# Mutating a minibinder against a polyhydroxyalkanoic acid synthase

Target, from the Dyella monticola polyhydroxyalkanoic acid synthase: MPSIDIRRPHQLSSAEAHAVIDKVAARMREKFDVQTQWQNEALTFQRPGINGKIAINSDEIHVSAQLGMLLSPLKSMIEQEIRRKLDEHFG

Starting binder, 92 residues: SEIKRRLLEEIEETLDRIEEEFGDEVREDIEALLEELRGEDDIAALEAAKFFFKYAFENGLIKNAADAIGYMREFRRLLPPHQRIMRRLARQ

Predicted structure:
Amino acid sequence: MPSIDIRRPHQLSSAEAHAVIDKVAARMREKFDVQTQWQNEALTFQRPGINGKIAINSDEIHVSAQLGMLLSPLKSMIEQEIRRKLDEHFG
Amino acid sequence: SEIKRRLLEEIEETLDRIEEEFGDEVREDIEALLEELRGEDDIAALEAAKFFFKYAFENGLIKNAADAIGYMREFRRLLPPHQRIMRRLARQ
Repeated sequence: MPSIDIRRPHQLSSAEAHAVIDKVAARMREKFDVQTQWQNEALTFQRPGINGKIAINSDEIHVSAQLGMLLSPLKSMIEQEIRRKLDEHFG
Repeated sequence: SEIKRRLLEEIEETLDRIEEEFGDEVREDIEALLEELRGEDDIAALEAAKFFFKYAFENGLIKNAADAIGYMREFRRLLPPHQRIMRRLARQ
């Protein structure tokens, strides 16, 4: 099963990171047609063929996602898009 | 089913846009893909096809006819073995 695993350092407070992840989630809903919800310190996102989460740790953001096998040829492009959105908002 | 019919219509619409953009060269592969999808009863596979081609086209991943053909053939290669076996037997 193709998977995405991104870890990105951050130096924001928990409240600041939460606010940034809310903005990233809005863009992901538009771009990937996913539903999102918070569960504790992680934002989960899912649609048929894409399931994942964005976890806020004290000093890093951890994105993990699994793609359905039929979406495997798009894995690197989807991963690159997620990295780009994180870079735009965590700068 | 109605869900299958709607998904196929959306997939066909996207593939028509791809052909309009990249020309007659892609038509044979589009027709081969659609023939396989029309025989596909797994709704999840049809949903994957809808997302796959819409995402690739709208995000500029398809820059020429060769890209389009490549994505279509790669997707077909990943379809369930049952579908692939039935197509092979039909050709014999």

The site centred on a largely hydrophobic helical stretch of the target containing Met69, Leu70, Leu71, Pro73, Leu74, Met77 and Ile78. Beside it lay Lys31 and Phe32 from another helix, and a strand and loop running from Arg47 to Ile50. The binder met this surface with helices 3 and 4 and the loop between them.

All structures and outcomes here were computed, and none has been checked by experiment. Each mutant was built on and compared with the incumbent, the best design at that point.

## The end of helix 3 and the flank of helix 4

The first mutant, Y55Q, improved predicted binding. The binder's Tyr55, on helix 3, had rested against target Phe32, Leu74 and Ile78. Glutamine stayed against Leu74 and added a hydrogen bond to the backbone of target Lys31, while binder Asn59 reached target Met77. A flexible amide may have suited this spot because it could pair with the main chain. This mutant became the incumbent.

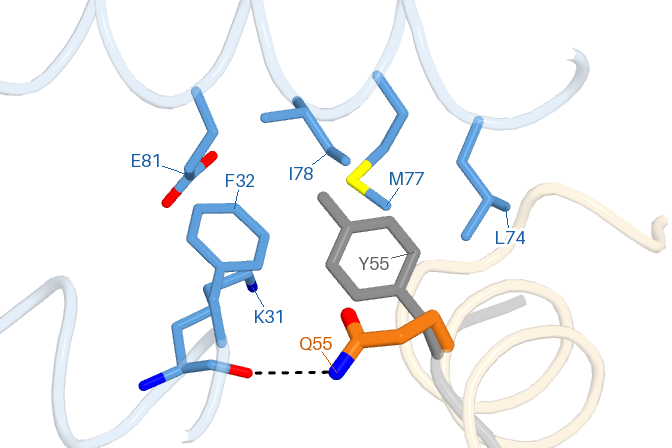
Y55Q, with the old side chain in gray, the new one in orange, and target Lys31, Phe32, Leu74, Met77 and Ile78 in blue. Here and below, any dashes link polar atoms that lie close in one sampled model; only those that persist from model to model count as bonds in the text.

With P80R, predicted binding was essentially unchanged. Neither proline nor arginine made a lasting contact with the target from this helix 4 position, and the mutation was set aside.

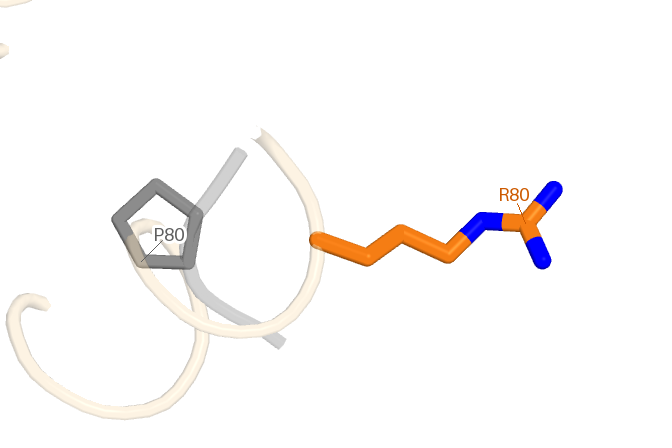
P80R, with the old binder superposed on the new pose and no target residue near enough to draw.

## Helix 3 and the adjoining loop

Combining A45V, F51Q and L61K made the modelled interaction much weaker. Binder Phe51 had sat among target Phe32, Arg47, Ile50, Leu71 and Leu74, and the loop residue Leu61 had leaned on Met77. The mutant docked differently: Gln51 met target Pro73, Val45 met Met77, and Lys61 had no regular partner. Losing two hydrophobic anchors was a plausible cause, though the mutations were not separated here.

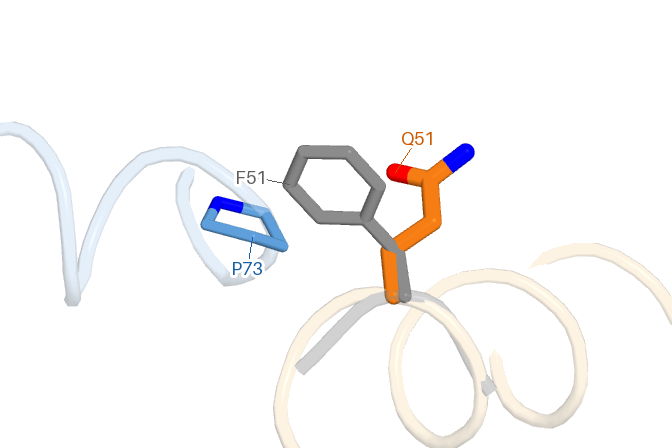
F51Q beside target Pro73, with the old binder superposed on the new pose.

L61R alone sharply reduced predicted binding. Arginine lost the leucine's contact with target Met77 and found no steady replacement, and the binder again shifted. A charged group was probably a poor partner for the nonpolar methionine.

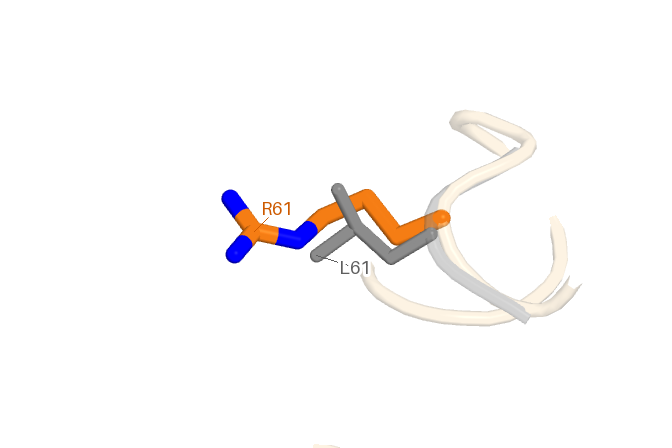
L61R, with the old binder overlaid on the new pose and no target residue within drawing range.

The opposite charge, L61D, also left the modelled interaction far weaker. No reliable docking emerged, so aspartate's contacts could not be read. Together with the arginine result, this suggested that the spot beside target Met77 disfavored charge of either sign.

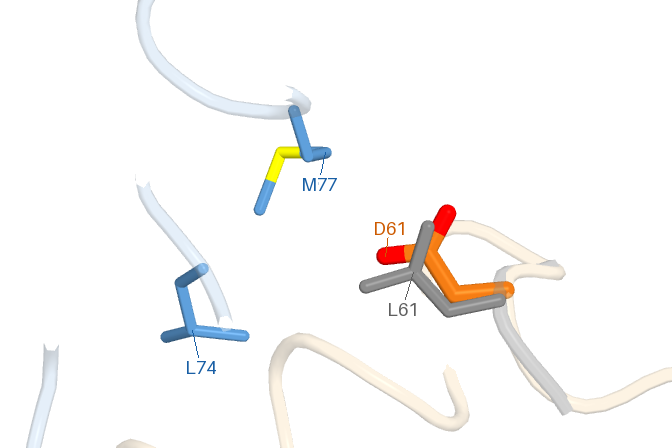
L61D near target Leu74 and Met77, with the mutant placed on the incumbent's pose.

For E47R, A56F and Y71F together, predicted binding fell steeply. Binder Glu47 had formed a salt bridge with target Arg47, while Ala56 and Tyr71 had only grazed target Leu74 and Pro73, respectively. Facing arginine with arginine could have been repulsive, and phenylalanine at 56 may have been too bulky, but the mutant's placement was too uncertain to tell.

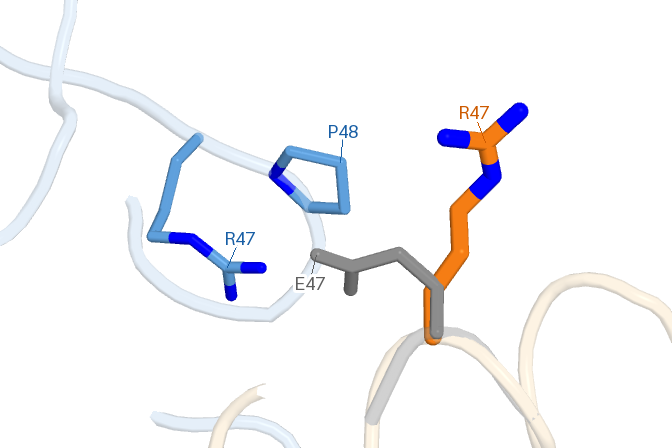
E47R near target Arg47 and Pro48, with the mutant placed on the incumbent's pose.

A45I reduced predicted binding. On helix 3, alanine had just brushed target Leu70, and isoleucine pressed against it. Binder Phe52 gained contact with target Leu71, while binder Leu79 lost Leu70. The larger side chain may have disturbed the neighboring fit, although this exchange did not clearly explain the decline.

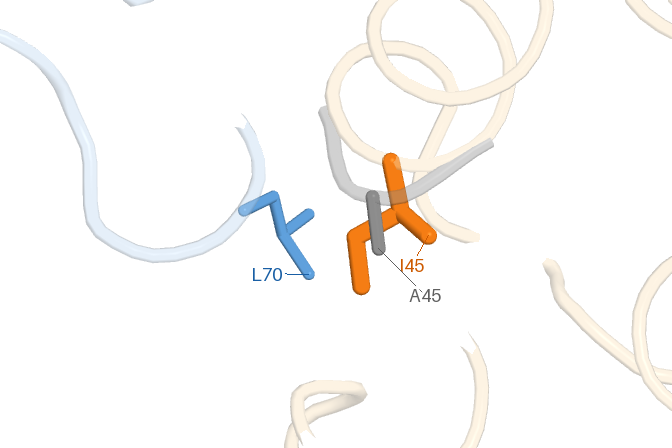
A45I beside target Leu70.

The modelled interaction became much weaker with F51Y. Adding one hydroxyl to the ring that had nestled among target Phe32, Arg47, Ile50, Leu71 and Leu74 left the binder without a dependable placement. This mostly nonpolar pocket probably lacked room or a hydrogen-bond partner for it, a reading consistent with the earlier mutant containing Gln51.

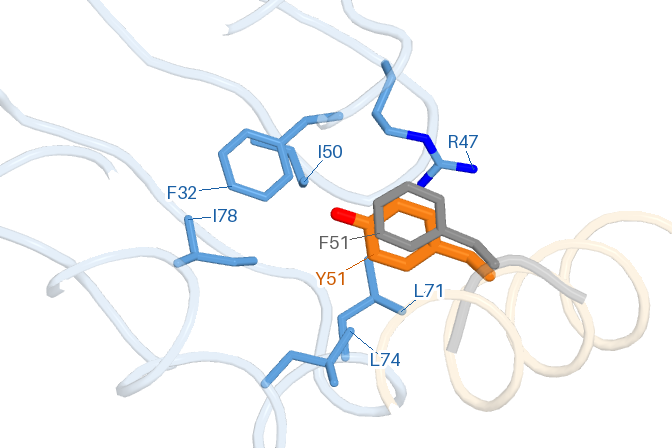
F51Y among target Phe32, Arg47, Ile50, Leu71, Leu74 and Ile78, with the mutant overlaid on the incumbent's pose.

## Around target Arg47, Leu70 and Pro73

With A48N, P80R and P81A, the modelled interaction got stronger. Binder Ala48, on helix 3, had touched target Leu70. Asparagine kept that contact, reached Leu71 and hydrogen-bonded to Arg47. Binder Glu47 exchanged its salt bridge to that arginine for a backbone hydrogen bond, and Gln55 moved from target Leu74 to Met77.

On helix 4, Arg80 stayed clear of the target and Ala81 skimmed Met69. Asn48 offered the most visible explanation, an amide bridging polar and nonpolar surfaces, but it was never tested alone, and removing the prolines could have mattered. All three mutations passed into the new incumbent.

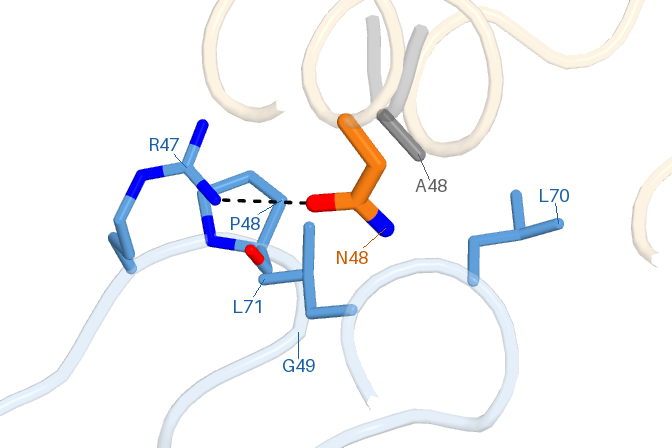
A48N with target Arg47, Pro48, Gly49, Leu70 and Leu71.

E12R, F52L and E74V together left predicted binding about the same. Binder position 12, on helix 1, lay outside the interface. Leu52 preserved the phenylalanine's contacts with target Pro73 and Leu74 and added Leu71. Val74 loosened the glutamate's contact with Pro73, which binder Tyr71 now met. In this combination, position 52 apparently did not need a ring. The incumbent stayed.

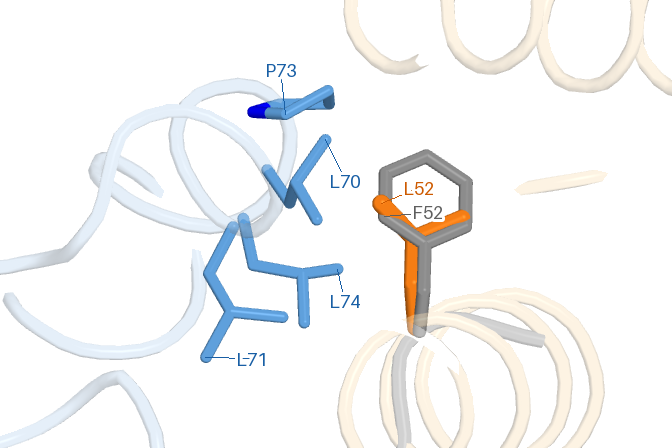
F52L with target Leu70, Leu71, Pro73 and Leu74.

The modelled interaction held level with I18Y, E21K and A81R. The two helix 1 positions were away from the target before and after. Arg81 lay more fully against target Met69 than alanine had, and binder Leu78 regained Leu70, but these contacts brought no net benefit and the mutations were dropped.

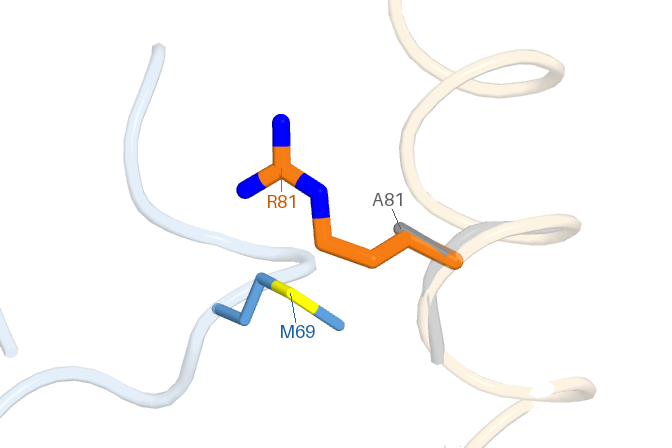
A81R beside target Met69.

## Helix 3 from Lys31 to Pro48 of the target

Shortening the amide with Q55N left predicted binding effectively unchanged. Asparagine kept target Met77 but lost Phe32 and the hydrogen bond to the Lys31 backbone, while binder Phe51 picked up target Ile78. That hydrogen bond therefore seemed dispensable here, and the earlier gain from Y55Q may have owed as much to removing tyrosine's bulk. Glutamine was retained.

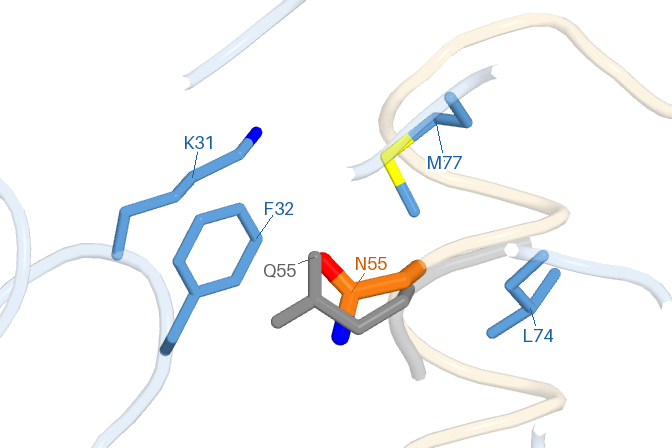
Q55N with target Lys31, Phe32, Leu74 and Met77.

E47S, N48H and L61M together greatly reduced predicted binding. Binder Ser47 hydrogen-bonded to target Arg47 but lost the glutamate's contact with Pro48. His48 gave up the asparagine's bond to Arg47, bonding instead to the backbone of target Pro48 and Gly49 while staying against Leu70 and Leu71. Met61 kept target Met77 and added Leu74. These plausible contacts did not account for so large a loss, and no single mutation could be blamed.

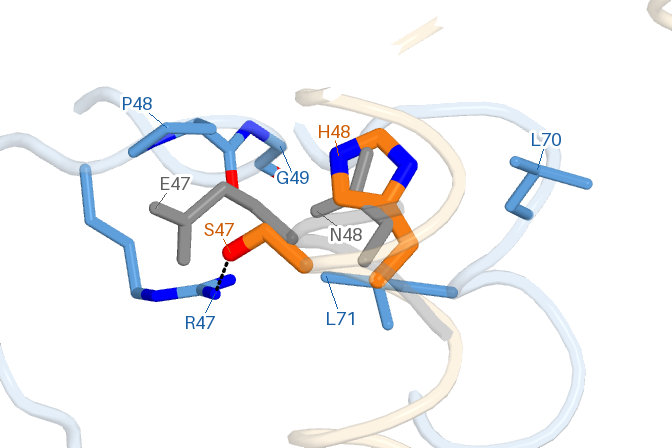
N48H and E47S with target Arg47, Pro48, Gly49, Leu70 and Leu71.

## Helix 4 and its neighbors over target Met69 to Pro73

The mutant carrying A44V, L78A and L79F had a weaker modelled interaction. Binder Val44, like alanine, only grazed target Pro48. Ala78 lost the leucine's contact with Pro73 and just brushed Met69 and Leu70, whereas Phe79 settled against Leu70. Binder Glu47 reverted to its salt bridge with target Arg47. Perhaps the added bulk at 79 could not make up for uncovering Pro73, though none of these mutations was isolated.

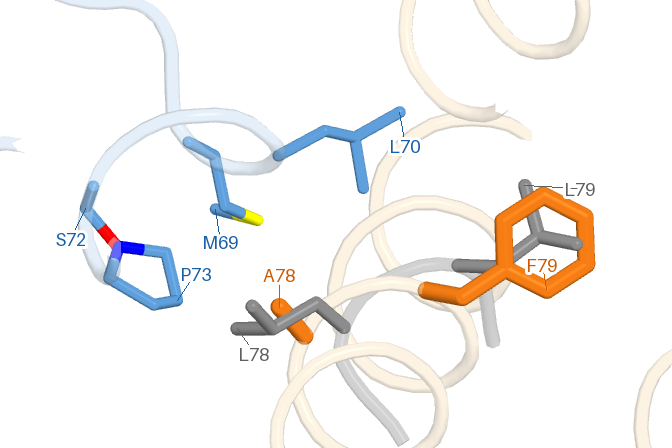
L78A and L79F with target Met69, Leu70, Ser72 and Pro73.

H82Y made no appreciable difference to predicted binding. The binder's histidine had rested on target Leu70. Tyrosine extended to Met69 as well, and binder Leu79 also engaged Leu70. This edge of the interface appeared to accept either ring, and histidine remained.

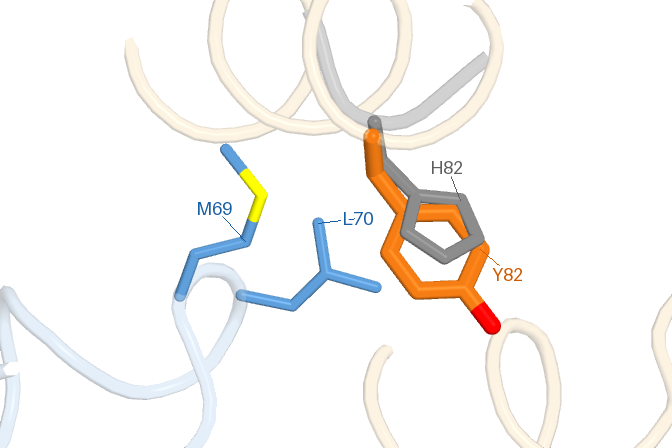
H82Y with target Met69 and Leu70.

Predicted binding was reduced by F52Y, E74W and F75L together. Binder Tyr52 kept target Pro73 but lost Leu74, while Trp74 and Leu75 retained their predecessors' partners, Pro73 and Leu70, respectively. Binder His82 left Leu70 as Leu78 and Leu79 moved onto it. A hydroxyl at 52 may have suited this nonpolar patch poorly, but the size changes on helix 4 could equally have contributed.

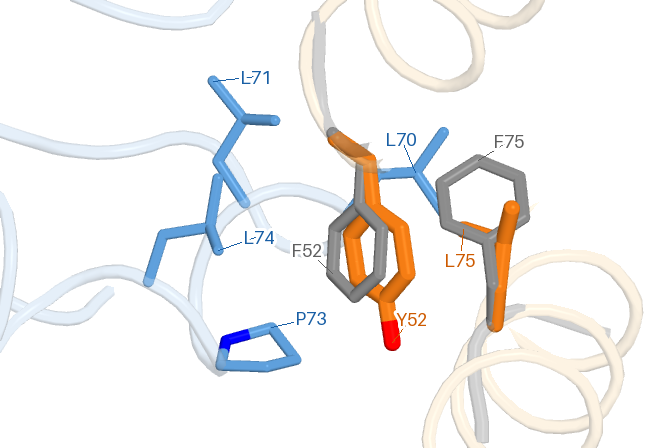
F52Y and F75L with target Leu70, Leu71, Pro73 and Leu74.

## The resulting design and the target's preferences

The best design carried A48N, Y55Q, P80R and P81A. Its predicted binding was far better than the starting binder's, and its interface was modelled with confidence.

Final sequence: SEIKRRLLEEIEETLDRIEEEFGDEVREDIEALLEELRGEDDIAALENAKFFFKQAFENGLIKNAADAIGYMREFRRLLRAHQRIMRRLARQ

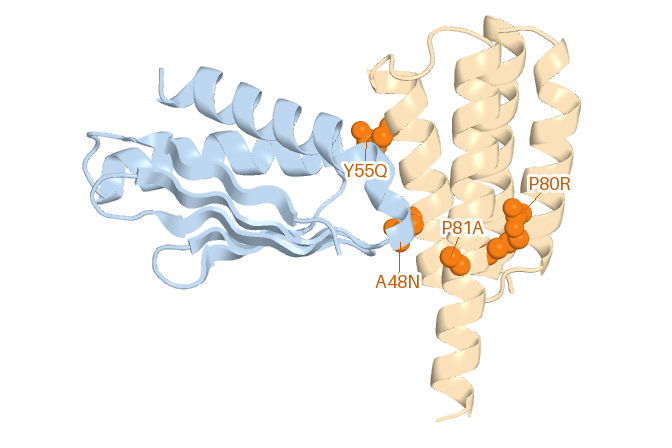
The whole final complex, with the target in pale blue, the binder in pale orange and the side chains that differ from the start as orange spheres.

The predictions favored a hydrophobic center with modest polar side chains around it. The clearest preferences were binder Phe51, in the pocket lined by target Phe32, Ile50, Leu71 and Leu74, and binder Leu61 against target Met77. Phenylalanine at 52, or leucine in one combination, covered target Pro73 and Leu74. From helix 4, Phe75 and His82 covered target Leu70, Glu74 and Leu78 met Pro73, and Ile85 met Met69.

At the rim, the models favored an amide at binder position 55, with glutamine ahead of tyrosine and asparagine comparable to glutamine. The best design also paired its Glu47 and Asn48 with target Arg47, and its Asn59 with target Lys31, although their separate contributions remained unknown.

The predictions argued most clearly against a hydroxyl on the binder's ring at 51, charge at 61 and isoleucine at 45. Arginine at 47 and alanine at 78 were suspect only as parts of combinations. Extra contact with target Met69 brought no predicted gain.